# Substitutions in a minibinder against a Hyphomicrobiales protein

The target was a glutathione S-transferase N-terminal domain-containing protein from Hyphomicrobiales.

Target sequence: MSDTVFKPSVYLLHGCPFCMKLRLFLLEAKLIDQVDILLVKSDSDELRHVKEKLAVYLPKVGFPTVELTPGQYMAESDDIIAWFAEGAGIDIETLPTFQDFASGIFNRHLGLYRENMQLKQQTT

Starting minibinder: NDKDFKIDPKNPEVRKRMFKEAEKDPEGAAALRKRKKAKGGEAFAALLRAYAIYERMLRRRQQ

However plausible they seem, all structures and binding effects described here were computed, not measured.

## Trial 1: Leu48Asn

Leu48, in the binder's third helix, became asparagine. The starting design had no reliable placement on the target, so the leucine's contacts were unknown. The variant was predicted to bind worse. It could not be placed either, leaving no contacts to explain the result.

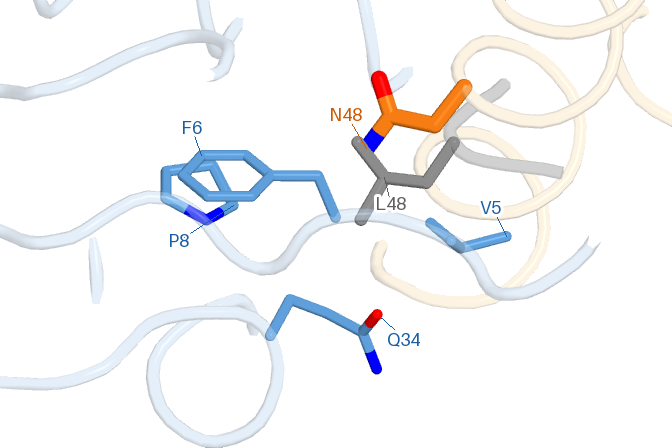
Leu48Asn, with the old side chain in gray, the new one in orange, and target Val5, Phe6, Pro8 and Gln34 in blue. These views use one predicted model apiece and draw its polar contacts as dashes; the text counts only contacts that most of the models share.

## Trial 2: Arg49Met

Methionine replaced the binder's neighboring Arg49, whose partners were equally uncertain. The calculation disfavored this substitution. No dependable binding geometry emerged, and the starting design remained the parent sequence.

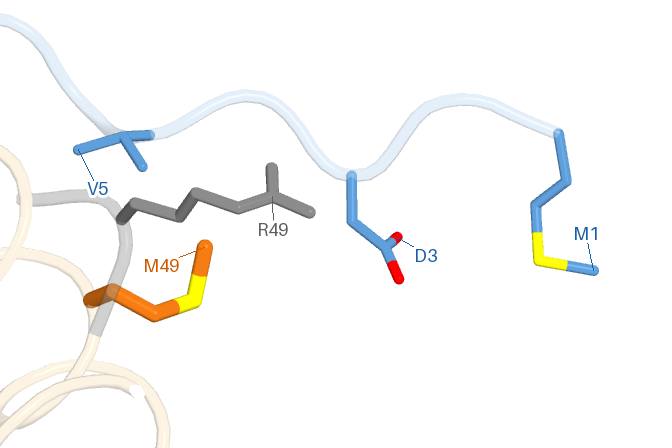
Arg49Met near target Met1, Asp3 and Val5.

## Trial 3: Asp8Asn

Asp8, a binder loop residue with no assignable contacts, became asparagine. Predicted binding was about the same. Removing the charge while keeping a similar shape left the complex unresolved, and the substitution was not kept.

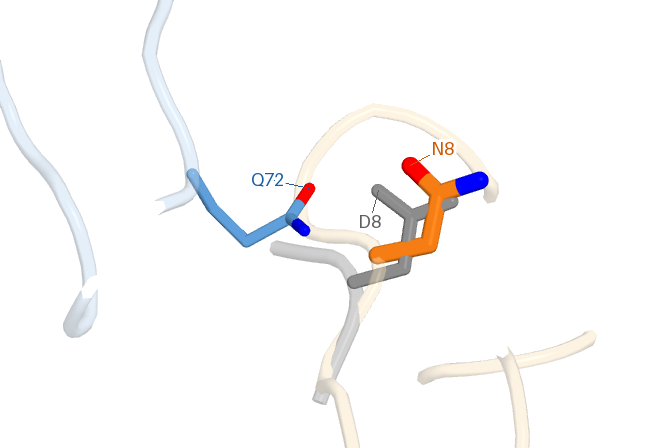
Asp8Asn beside target Gln72.

## Trial 4: Leu47Tyr

Tyrosine replaced Leu47 in the binder's third helix, where contacts were still undefined. This variant came out ahead in the prediction and became the parent sequence.

The binder now had a credible pose, with its Tyr47 lying against target Trp83 and Gly87. Glycine leaves room on a helix surface, and a broad ring may have filled that space beside the tryptophan better than leucine could.

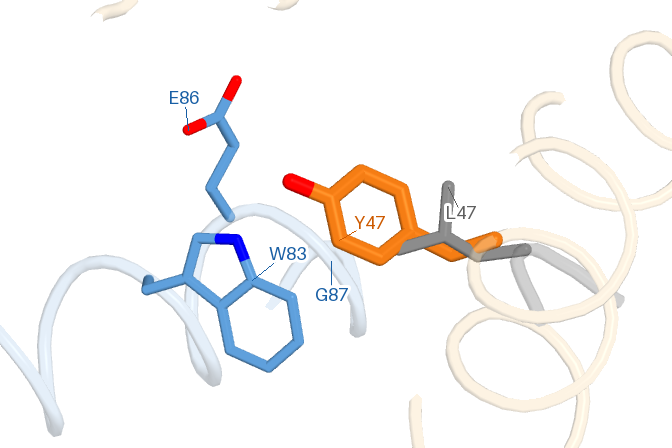
Leu47Tyr with target Trp83, Glu86 and Gly87.

## Trial 5: Phe44Ile

Phe44, also in the binder's third helix, became isoleucine. Its ring had nestled among target Pro8, Leu31, Gln34, Trp83, Phe84, Gly87 and Ala88. The substitution was expected to reduce affinity and was dropped. The pose became uncertain again, suggesting that a smaller, branched side chain could not fill this largely nonpolar pocket.

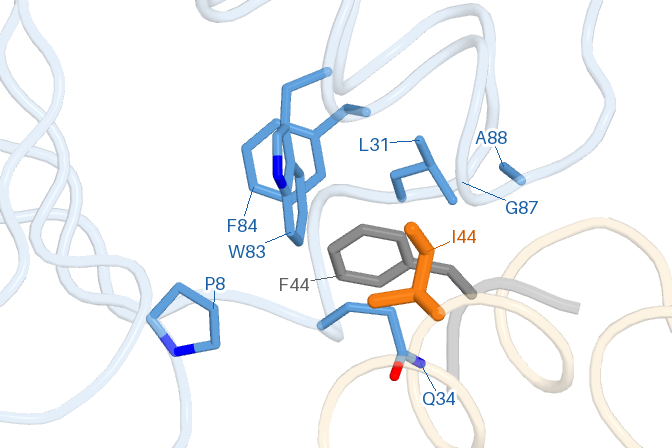
Phe44Ile among target Pro8, Leu31, Trp83, Phe84 and their neighbors.

## Trial 6: Tyr51Gly

Glycine replaced Tyr51, which had reached from the binder's third helix to touch target Thr69 and hydrogen-bond to target Trp83. The variant came out behind in the prediction, so tyrosine stayed. No well-defined complex remained. Losing the side chain probably cost those interactions, and glycine may also have loosened the helix.

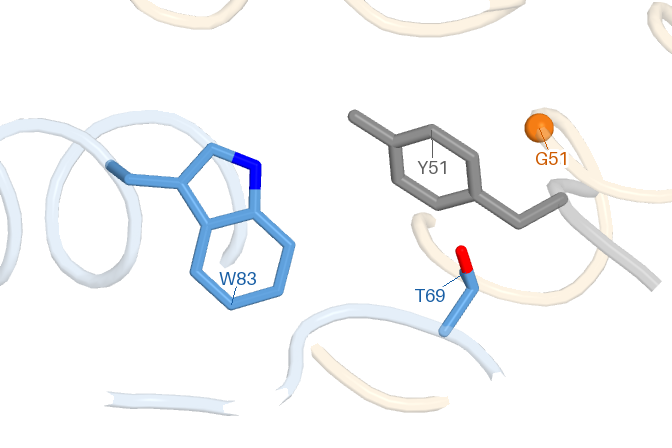
Tyr51Gly with target Thr69 and Trp83.

## Trial 7: Pro9Phe/Lys10Arg

Two binder loop residues changed together, Pro9 to phenylalanine and Lys10 to arginine. The proline had touched target Leu68, Gln72 and Trp83, and the lysine target Met74. The pair was predicted to bind far better and was carried forward.

Binder Phe9 rested against target Thr69, while Arg10 kept the contact with target Met74. Binder Ile7 and Phe9 formed backbone hydrogen bonds to target Gln72, and binder Tyr47 gained hydrogen bonds to target Trp83 and Glu86. Replacing proline frees a backbone NH, which may have helped the loop align with the target strand, but this trial could not credit either substitution alone.

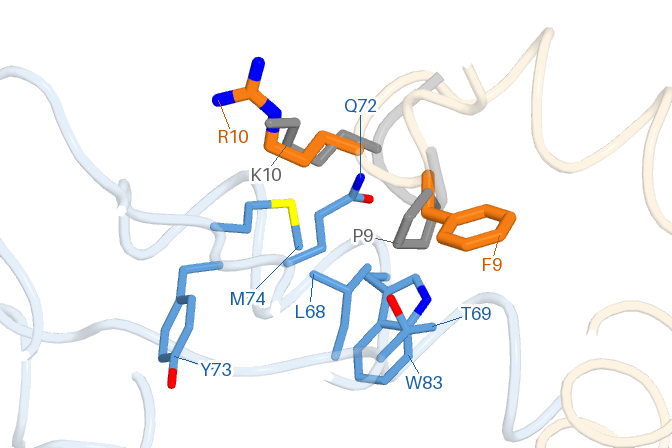
Pro9Phe/Lys10Arg with target Leu68, Thr69, Gln72, Tyr73, Met74 and Trp83.

## Trial 8: Asp2Leu

Near the binder's N-terminus, leucine replaced Asp2, a loop residue with no persistent target partner. The calculation strongly favored the change, and it joined the parent sequence.

Leu2 settled against target Thr69, binder Asn1 reached target Pro70, and binder Arg10 added packing and a backbone hydrogen bond with target Gln72. Leucine is easier to bury than a charged aspartate, which plausibly let the terminal segment lie along the target.

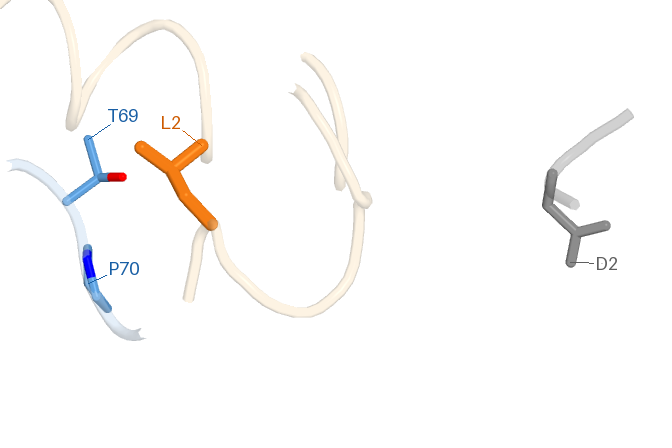
Asp2Leu near target Thr69 and Pro70, with the old binder laid onto the new pose.

## Trial 9: Leu48Thr

Binder Leu48, now seated against target Val5, Pro8 and Trp83, became threonine. This was expected to reduce affinity sharply and was not kept. Threonine made no lasting contact with the target. Together with the earlier asparagine result, this suggested that the patch needs leucine's reach and nonpolar surface.

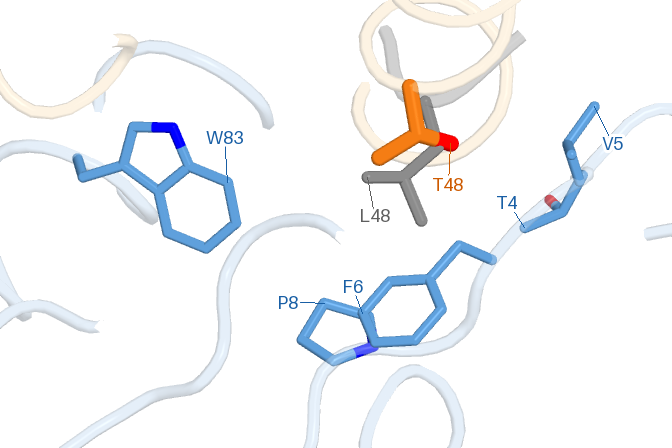
Leu48Thr with target Val5, Pro8 and Trp83.

## Trial 10: Leu48Thr/Ala52Gln

The same threonine was paired with glutamine at binder Ala52, one helical turn along. Both old residues had touched target Val5, and the leucine also target Pro8 and Trp83. The pair came out far behind in the prediction and was discarded.

Thr48 touched only target Pro8, while Gln52 hydrogen-bonded to the backbone of target Phe6 and Leu68. The pose shifted, and the binder's N-terminal loop lost contacts with target Thr69, Pro70 and Gln72. The new hydrogen bonds apparently could not repay the lost packing.

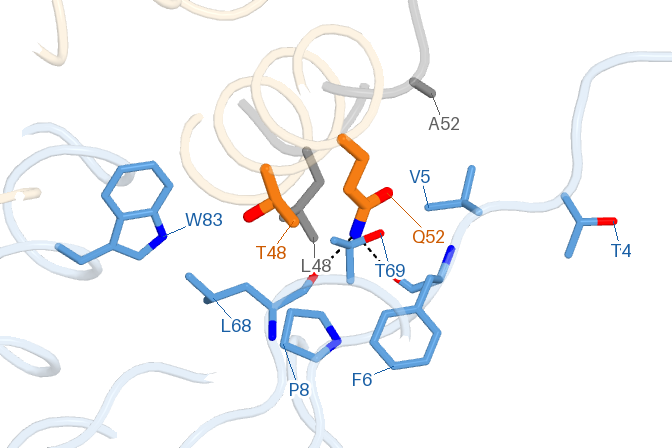
Leu48Thr/Ala52Gln with target Val5, Phe6, Pro8, Leu68 and Trp83.

## Trial 11: Ala30Glu

Ala30, in the binder's second helix and without a regular target partner, became glutamate. Expected affinity hardly changed, and the parent sequence stood. The glutamate also stayed clear of the target, probably explaining why its charge mattered so little.

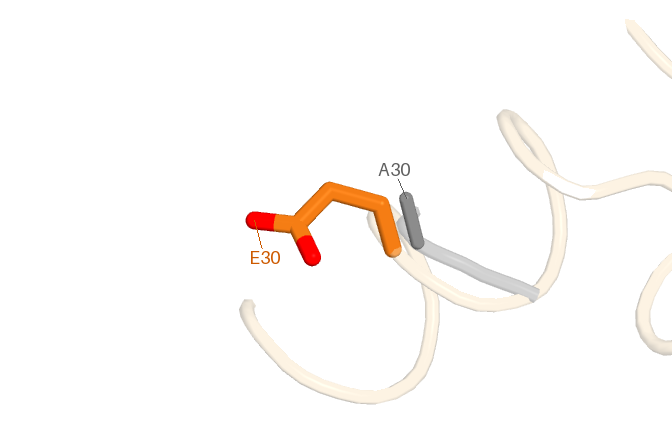
Ala30Glu, with no target residue close enough to draw.

## Trial 12: Arg10Lys/Tyr51Ala

Binder Arg10 reverted to lysine while Tyr51 became alanine. The arginine had engaged target Gln72 and Met74, and the tyrosine target Thr69 and Trp83. The combination was predicted to bind far worse and was set aside.

Lys10 lay against target Met74 and Asp79, Ala51 only grazed target Thr69, and the loop's contacts rearranged. Either substitution could have been responsible.

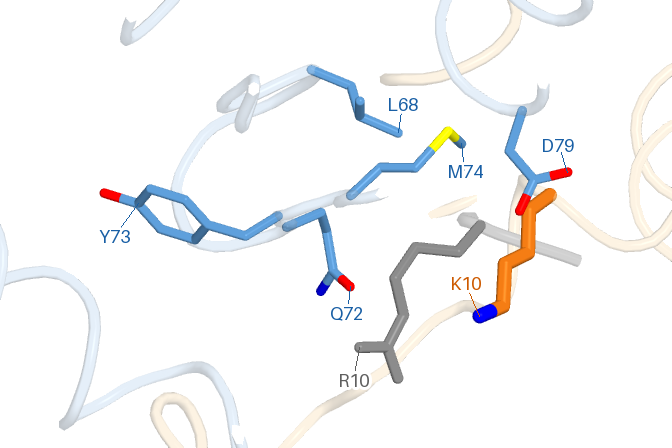
Arg10Lys with target Leu68, Gln72, Tyr73, Met74 and Asp79.

## Trial 13: Phe9Leu

Leucine replaced binder Phe9, which had leaned on target Thr69 and made a backbone hydrogen bond to target Gln72. The calculation strongly disfavored it, so phenylalanine stayed. Leu9 kept the hydrogen bond but lost the packing, and binder Asn1 left target Pro70. The ring may have helped position the whole loop.

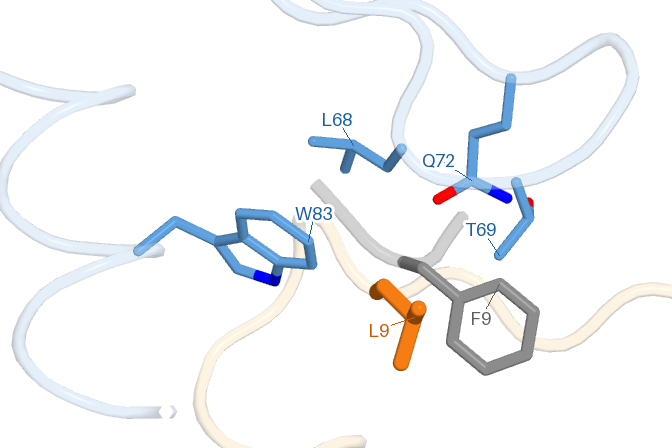
Phe9Leu with target Leu68, Thr69, Gln72 and Trp83.

## Trial 14: Arg10Lys/Glu55Val

Lysine again replaced binder Arg10, the partner of target Gln72 and Met74, while valine replaced third-helix Glu55, which had no stable target contact. The pair was expected to reduce affinity greatly and was not adopted.

Lys10 moved to target Asp79, Val55 found no partner, and binder Phe9 traded target Thr69 and Gln72 for Leu68 and Met74. The loop had rearranged in both lysine reversions, hinting that arginine steadied it. However, valine suits helices poorly and could have contributed.

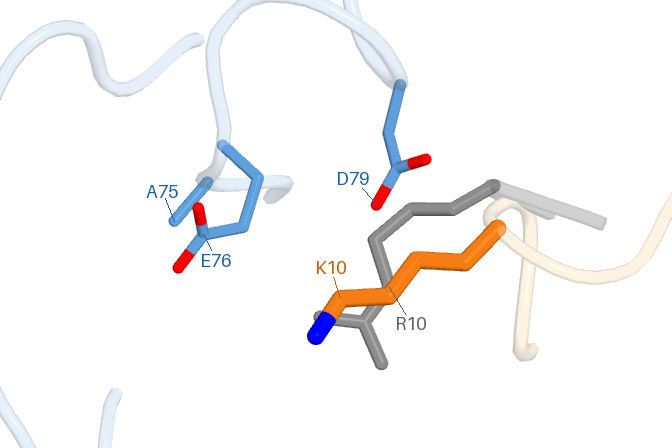
Arg10Lys near target Ala75, Glu76 and Asp79, with the old binder laid onto the new pose.

## Trial 15: Tyr51Ala

Binder Tyr51, which touched target Thr69 and hydrogen-bonded to target Trp83, became alanine on its own. The variant came out far behind in the prediction and was dropped. Ala51 held no consistent target contact. Because alanine favors helices, the missing tyrosine side chain was a likelier explanation than helix flexibility, and one that also fit the glycine result.

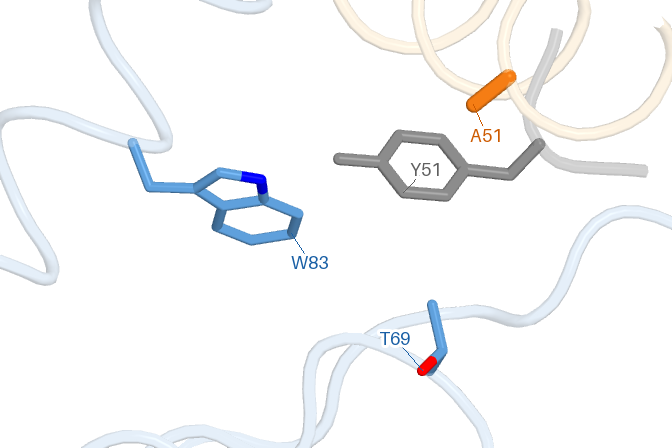
Tyr51Ala with target Thr69 and Trp83.

## Trial 16: Phe9Met

Methionine replaced binder Phe9, the loop residue contacting target Thr69 and Gln72. The variant was predicted to bind far worse and was not kept.

Met9 preserved both the packing and the backbone hydrogen bond, so its own contacts did not explain the result. Elsewhere, some contacts formed, while binder Gly40 and Phe44 lost backbone hydrogen bonds to target Ala88 and Gly87, respectively. As with leucine, the absence of a rigid ring may have altered how the binder sat.

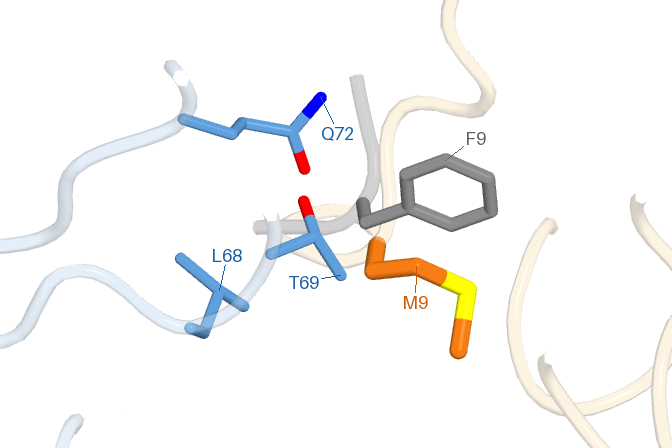
Phe9Met with target Leu68, Thr69 and Gln72.

## The design with Asp2Leu/Pro9Phe/Lys10Arg/Leu47Tyr

The best design was the parent sequence from trial 8, which was predicted to bind far better than the starting minibinder.

Final sequence: NLKDFKIDFRNPEVRKRMFKEAEKDPEGAAALRKRKKAKGGEAFAAYLRAYAIYERMLRRRQQ

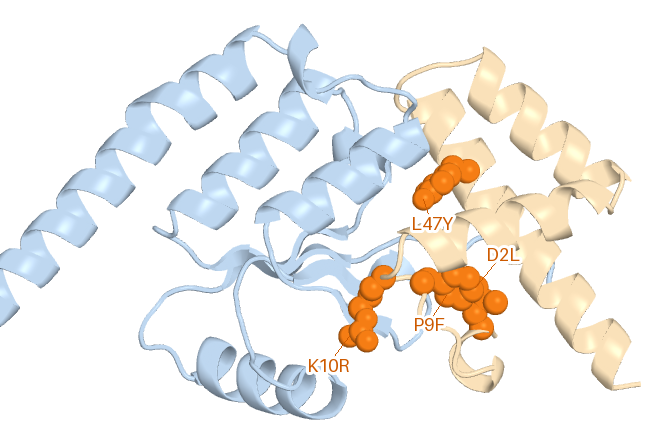
The final complex, with the target in pale blue, the binder in pale orange, and side chains that differ from the start as orange spheres.

## What this target wants from a binder

The predictions favored a binder helix carrying large side chains around target Trp83. On the binder, that meant phenylalanine at 44 for the nonpolar pocket, leucine at 48 against target Val5 and Pro8, and tyrosines at 47 and 51 to combine packing with hydrogen bonds. Binder Arg15 and Arg56 formed salt bridges with target Glu86 and Asp3, respectively, though their importance went untested.

The predictions also favored a binder loop lying along target Thr69 to Met74, with backbone hydrogen bonds to target Gln72. That loop fared best with nonpolar leucine at 2, aromatic phenylalanine at 9 and arginine at 10, although the arginine's effect was never isolated.

The calculations disfavored shrinking binder positions 44 or 51, placing small polar residues at 48, and exchanging the ring at 9 for leucine or methionine. Methionine at 49 was also disfavored in the starting design. Hydrophobicity alone did not appear to be enough at 9 or 44, where size and shape seemed to matter too.